The target was the DUF5776 domain-containing protein from Levilactobacillus brevis.

Target sequence: MSLTSSSQTFSTSSSTTKATTQKTNEQNVKQQLIKSLTKLGSVSFDTQSKTYTLTVTNQSLKKTIAALNQDPSQAKAAKWPKFTNNFAKTSQSLKQALGRGYTFVIRVGHQSPVLVYKDGFVTKNKFES

Starting minibinder sequence: MDEELERIMEEYMKEFELTEEEKEKARKEFEEELRKNPIPREMQLLVMVLVIIKYYFERADRKGEFTKFLNN

The predicted pose of the binder on its target:
Amino acid sequence: MSLTSSSQTFSTSSSTTKATTQKTNEQNVKQQLIKSLTKLGSVSFDTQSKTYTLTVTNQSLKKTIAALNQDPSQAKAAKWPKFTNNFAKTSQSLKQALGRGYTFVIRVGHQSPVLVYKDGFVTKNKFES
Amino acid sequence: MDEELERIMEEYMKEFELTEEEKEKARKEFEEELRKNPIPREMQLLVMVLVIIKYYFERADRKGEFTKFLNN
């Protein structure tokens, strides 16, 4: 006598299933970003704007960003380009996983973003152009 | 994990300069994530990048890399 029969009737019907899968993927991505970036800050996702935001809480990174706000010419010395390149791969992977239209934002507190990426490309870099 | 994913993962781990200990931990974590969540290949690649980046940033934080220039 089988005590459990797993119902595997998750229908893979048409576009309704695809829309539900996309919502699930967006949530899974959010959870992965939270786990992966926990040493840097907190991650939120806004479904309307399709934007993942890293709000920096790491004190060392906040100090670096504050110093660059005071003197942006130090960006190269701070290895800011290496930091920004690391997140370009994140944005590229978001595009591959979720499709176009998703934005990834990095900011400190409620200040304007220091970095914005969309579809694998940086669209704002406060300390470089 | 199949041969294609393994090759891609090794390339990324080299690019992010993970130590051998970090590479081993990242592989185990990635394989566990794949086991927990059956997901399409494109999502697998995103999870792979995020696991690698996690270990990179954890080391950077531990080694004080974010503020080195302030002390030099």

All structures and binding outcomes described here were computed, not measured.

The mutant M13Q+I53M was a better predicted binder than the starting design and became the running best. Binder position 13, in the first helix, made no lasting contact with either side chain. In the third helix, I53 had only grazed target residues L37, N86 and T90, whereas M53 packed against N86 and F87. The longer, flexible methionine may have reached a surface that branched isoleucine could not, although neither mutation was tested alone.

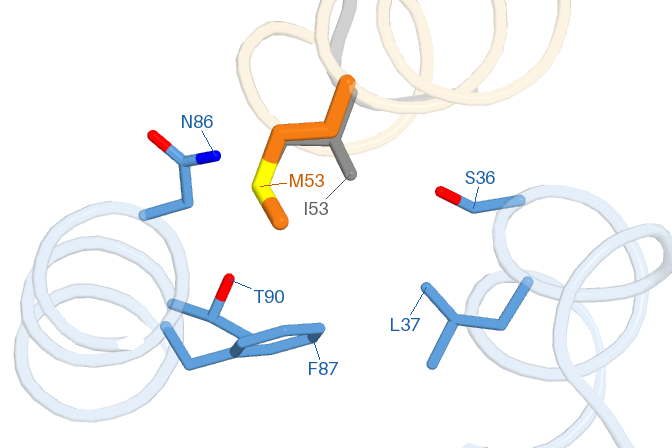
I53M beside target residues S36, L37, N86, F87 and T90, with the old side chain in gray, the new one in orange and the target in blue. In every panel, a dashed line is a polar contact in that particular model; the text goes by what most predictions agree on, which may be fewer bonds.

E15Y+T67R came out behind in the prediction and was dropped. In the binder's first helix, E15 had formed a salt bridge with target K89. Tyrosine lay against that lysine and hydrogen-bonded to target N85, but could offer no opposite charge. In the binder's C-terminal loop, R67 touched target S60 as threonine had. The lost salt bridge was a plausible cause, though the arginine may also have contributed.

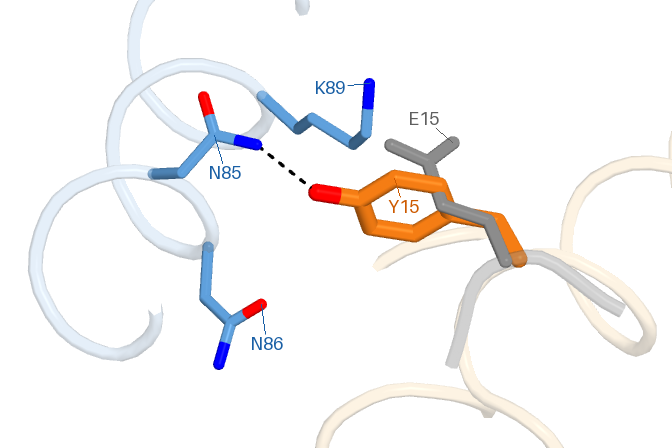
E15Y with target residues N85, N86 and K89.

E29D+F66Q was predicted to diminish binding greatly. F66, in the binder's C-terminal loop, had nestled against target L40, N58, S60 and L61, with a backbone hydrogen bond to T64. Glutamine retained only L40, and the neighboring binder residue T67 lost its contact with S60. E29, in the second helix, gave up just a marginal contact with target K35. Replacing an aromatic ring with a polar amide at a partly hydrophobic site therefore seemed the likelier source of the damage.

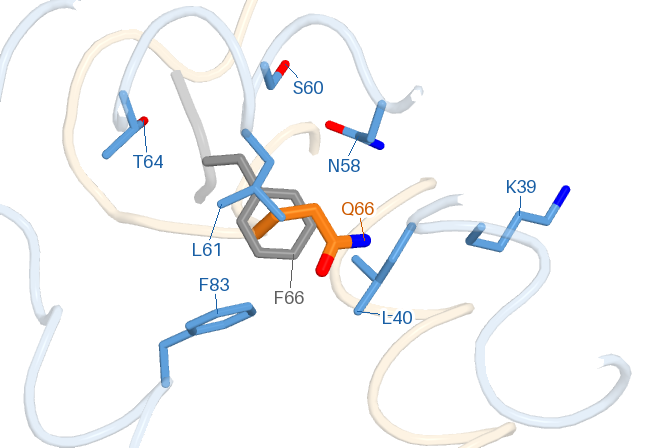
F66Q with target residues K39, L40, N58, S60, L61, T64 and F83.

The single mutation K54N gave a far poorer predicted binder. From the binder's third helix, lysine had lain along target K35 and S36, while the shorter asparagine merely brushed S36 and K39. One turn away, binder F57 lost its packing against target L37, and new contacts by binder V49 and T67 did not compensate. The lysine probably served through its long aliphatic stem, and asparagine's weaker tendency to form helices may have added to the cost.

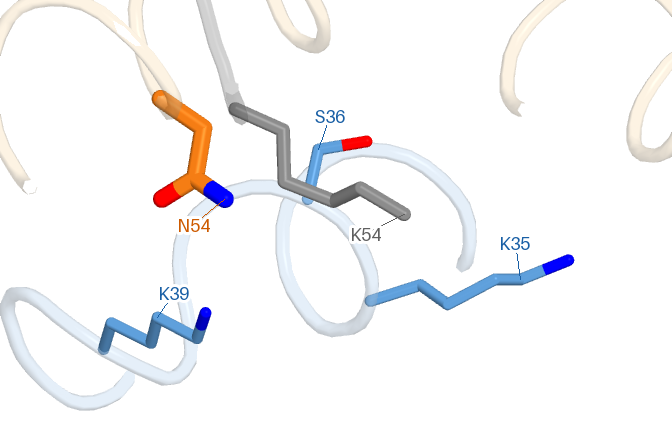
K54N with target residues K35, S36 and K39.

L50N+L70F was predicted to be strongly deleterious, and the mutant could not be placed reliably on the target. L50, in the middle of the binder's third helix, had packed against target Q32, L33 and S36, and its backbone had hydrogen-bonded to S36. L70, near the C-terminus, had rested on target K63 and T64. Burying a polar asparagine in place of leucine could have been costly, but without a trustworthy structure its effect could not be separated from that of the bulkier F70.

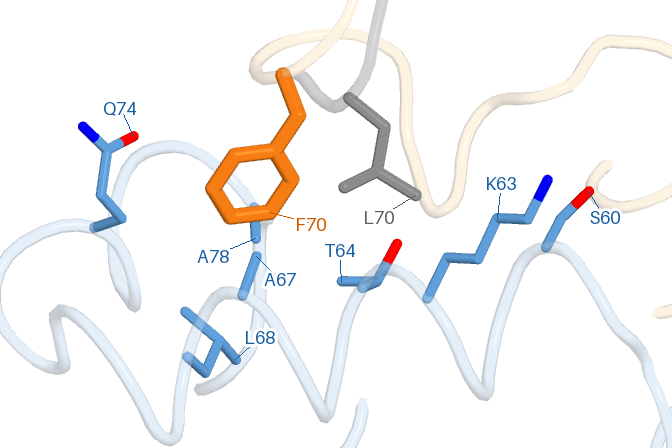
L70F, with the mutant laid onto the earlier design's pose, and target residues S60, K63, T64, A67, L68, Q74 and A78.

I39M+E42K was predicted to boost binding, and both mutations were carried into the new running best. Binder position 39, in the loop before the third helix, had no persistent contact before or after. At the start of that helix, K42 packed against target Q96 just as glutamate had, and farther away binder T67 gained a contact with target K63. These small differences did not clearly explain the improvement.

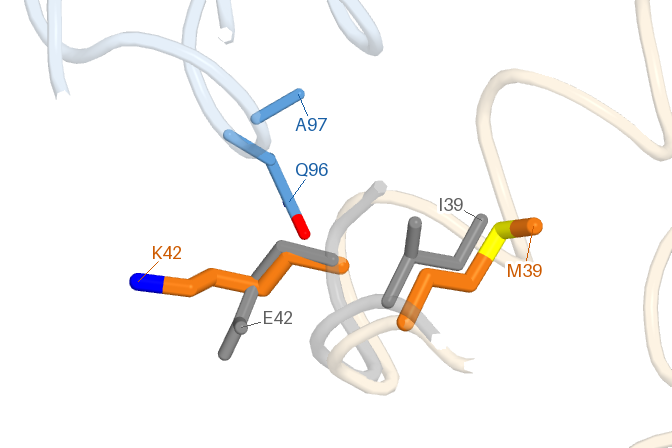
E42K and I39M with target residues Q96 and A97.

E22D was predicted to be neutral and was not kept. Neither glutamate nor aspartate at this position in the binder's second helix engaged the target. Shortening a side chain away from the interface while preserving its charge would be expected to matter little.

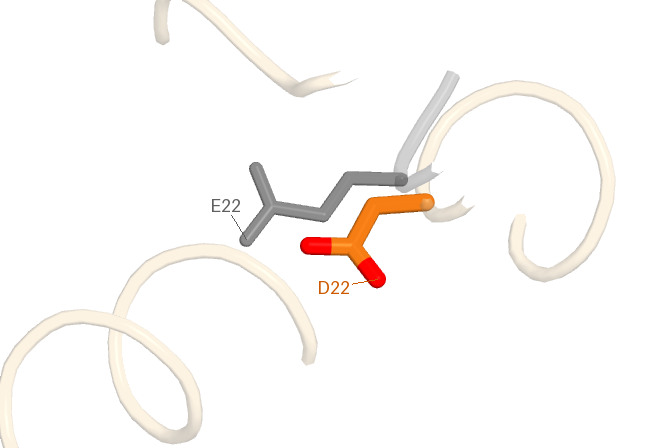
E22D, with no target residue close enough to be drawn.

With M43V, the design became a poorer predicted binder. Near the start of the binder's third helix, methionine had spanned target V29 and A97, whereas valine lost V29 and scarcely reached A97. Since valine is also hydrophobic, the result suggested that this small nonpolar patch called for length as well as a greasy side chain.

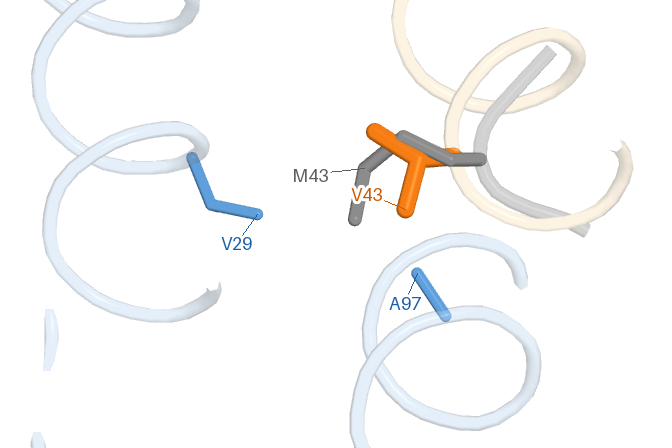
M43V with target residues V29 and A97.

E33W+L50A also came out behind in the prediction. E33, in the binder's second helix, had formed a hydrogen bond to target Q32 and a salt bridge to K35, and tryptophan replaced these with simple packing on Q32. Binder A50 kept Q32 but lost L33 and S36, including the backbone hydrogen bond. Elsewhere, binder L46 gained contact with Q32, and binder E15 stopped packing on target K89. Either the missing charge pair or the smaller hydrophobic surface could have accounted for the decline.

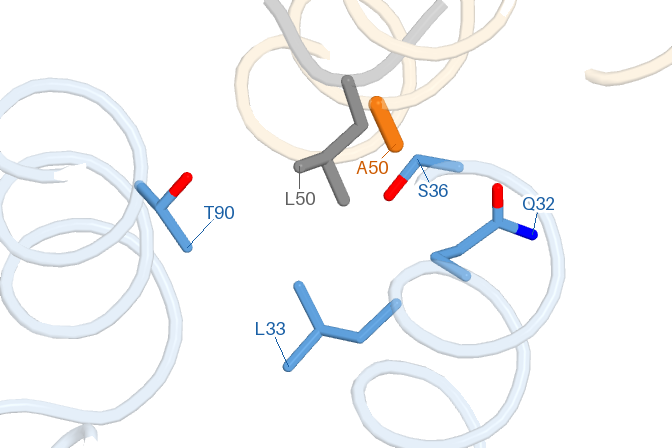
L50A with target residues Q32, L33, S36 and T90.

L45F+V49T finished about level with the running best in the prediction and was set aside. Both positions lay in the binder's third helix. F45 reached target S93 and Q96, where leucine had made no regular contact, and T49 packed on K89, where valine had only skimmed S93. Binder L46 also picked up target Q32, but the backbone hydrogen bond from binder L50 to target S36 disappeared. The gains may have been offset by that loss, or may simply have been worth little.

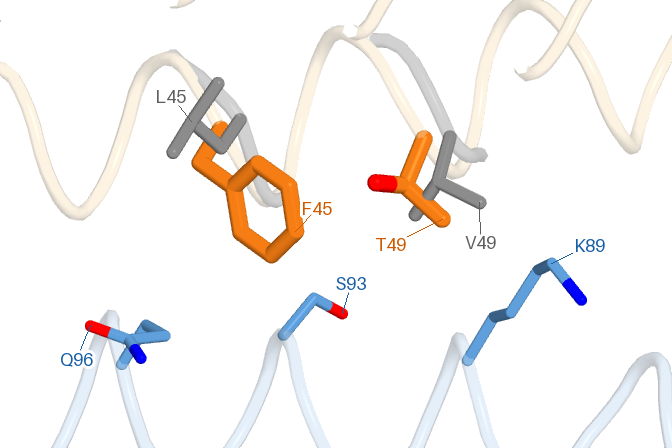
L45F and V49T with target residues K89, S93 and Q96.

F69N left predicted binding essentially unchanged and was not adopted. The phenylalanine, in the binder's C-terminal loop, had covered target T64, Q74, A77 and A78, none of which asparagine held. The loop appeared to resettle: binder T67 packed on and hydrogen-bonded to target T64, while binder F66 exchanged S60 and L61 for K39. Binder Y56 also lost target K82. A flexible tail finding other contacts could explain why so well-packed a ring proved dispensable.

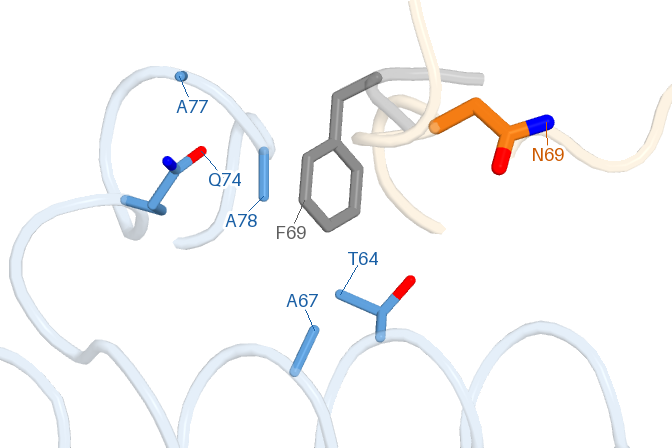
F69N with target residues T64, A67, Q74, A77 and A78.

K54Y+F69E was likewise predicted to be neutral, so the running best stood. Binder Y54 preserved the packing on target S36 and added T38, consistent with a need for a large side chain there rather than a positive charge. E69 made no sustained contact, but binder L70 moved from target K63 onto Q74 and A78, part of the surface that F69 had vacated. This shift may have cushioned the loss of the ring, although opposing effects of the two mutations could not be excluded.

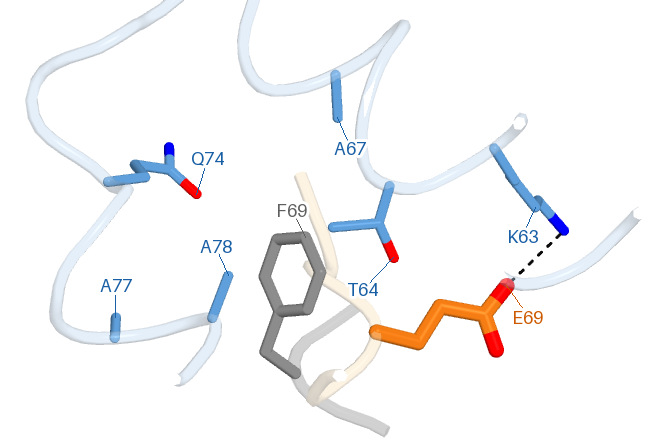
F69E with target residues K63, T64, A67, Q74, A77 and A78.

M43S+V49I was predicted to be deleterious. Like valine before it, serine at binder position 43 lost target V29 and only just reached A97. Binder I49 made no more than glancing contact with target K89 and S93, and binder F16 ceased to pack on K89. Given the result for M43V alone, shortening the methionine was the more probable cause, with the contribution of isoleucine unresolved.

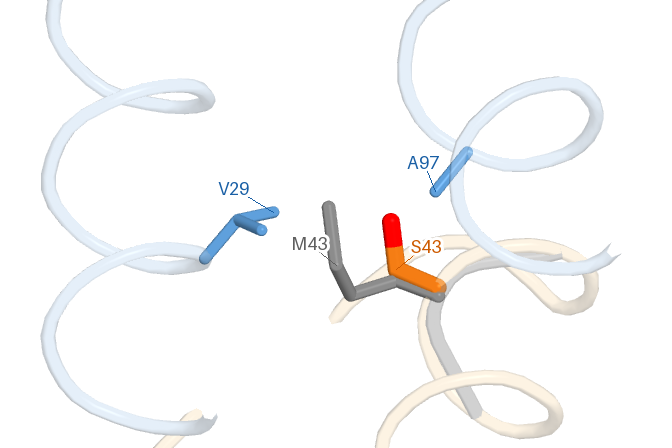
M43S with target residues V29 and A97.

V49L came out ahead in the prediction and was taken into the running best. Where binder V49 had hardly touched target S93, leucine packed against K89, while distant binder T67 lost its contact with target K63. Leucine branches farther from the backbone than valine, isoleucine or threonine, and suits a helix better. It may thus have both steadied the third helix and covered the nonpolar stem of the lysine. Contact with K89 did not by itself guarantee a gain, since the neutral mutant containing T49 had made it too.

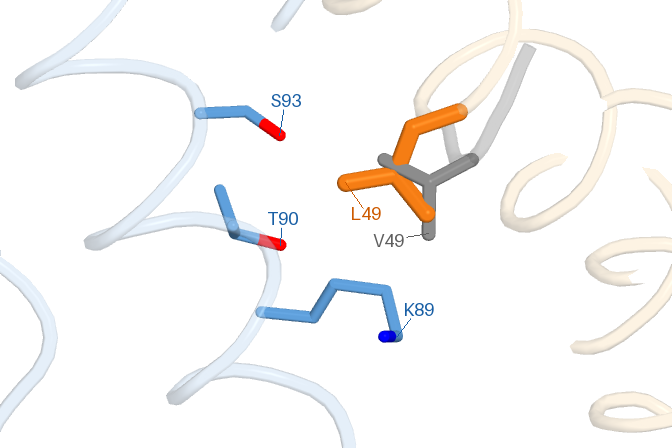
V49L with target residues K89, T90 and S93.

M39G made no appreciable difference to predicted binding, and methionine was retained. Neither residue at this binder loop position held a stable contact with the target. Tolerance of losing the whole side chain hinted that E42K had mattered more in the earlier I39M+E42K mutant, without establishing it.

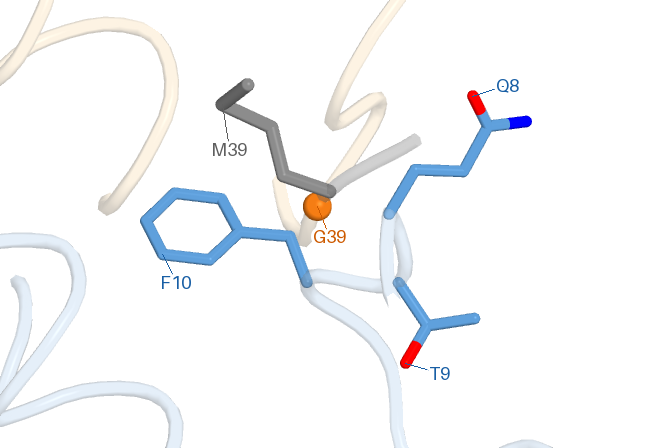
M39G with target residues Q8, T9 and F10.

L50P+L70Q produced a far poorer predicted binder, for which no dependable bound structure emerged. Binder L50 had been seated against target Q32, L33 and S36, and binder L70 against K63. Proline lacks the backbone amide hydrogen needed within a helix, so it could have distorted the main binding helix as well as removing the leucine's packing. A contribution from Q70 remained possible.

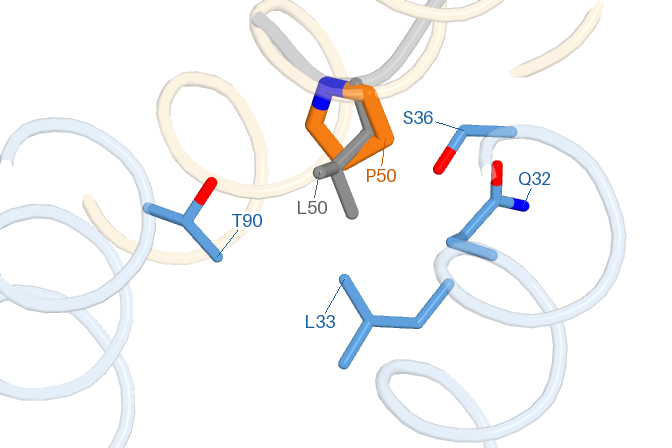
L50P with target residues Q32, L33, S36 and T90.

The best design overall was the mutant that introduced V49L, carrying M13Q+I39M+E42K+V49L+I53M in all. It was a far better predicted binder than the starting design, and its interface was modelled with confidence.

Final minibinder sequence: MDEELERIMEEYQKEFELTEEEKEKARKEFEEELRKNPMPRKMQLLVMLLVIMKYYFERADRKGEFTKFLNN

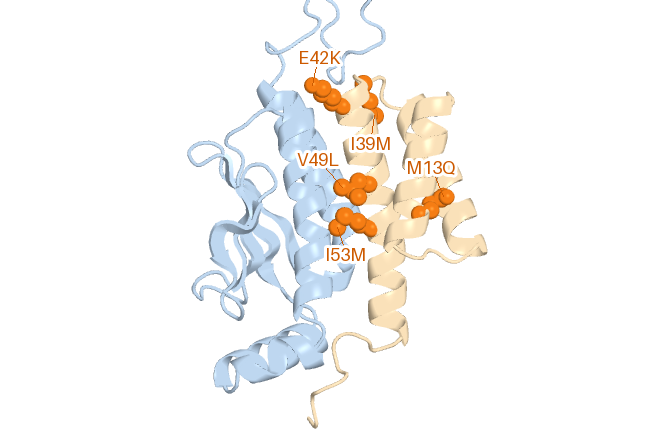
The final complex, with the target in pale blue, the binder in pale orange and the side chains that differ from the start as orange spheres.

Taken together, the predictions favored a binder whose third helix laid long, largely hydrophobic side chains along the target's helices. The clearest evidence came from single mutations, which supported methionine at binder position 43 for target V29 and A97, leucine at 49 for K89, and lysine over asparagine at 54 beside S36, where tyrosine also appeared acceptable. Paired mutations pointed, less directly, to leucine at 50 against target L33 and S36, methionine at 53 against N86 and F87, and phenylalanine at 66 against L40 and L61. They also favored keeping binder E15 and E33 opposite target K89 and K35, and possibly lysine at 42. Binder L46 and F57 occupied hydrophobic patches around target L94 and F87, respectively, but were never varied.

The predictions disfavored short replacements at binder positions 43, 50 and 54, proline within the binding helix, a polar residue in place of F66, and loss of either salt bridge. Positions 22, 39 and 69 tolerated the changes tried, and the last of these showed that a side chain could pack extensively in the model yet be replaced at little predicted cost.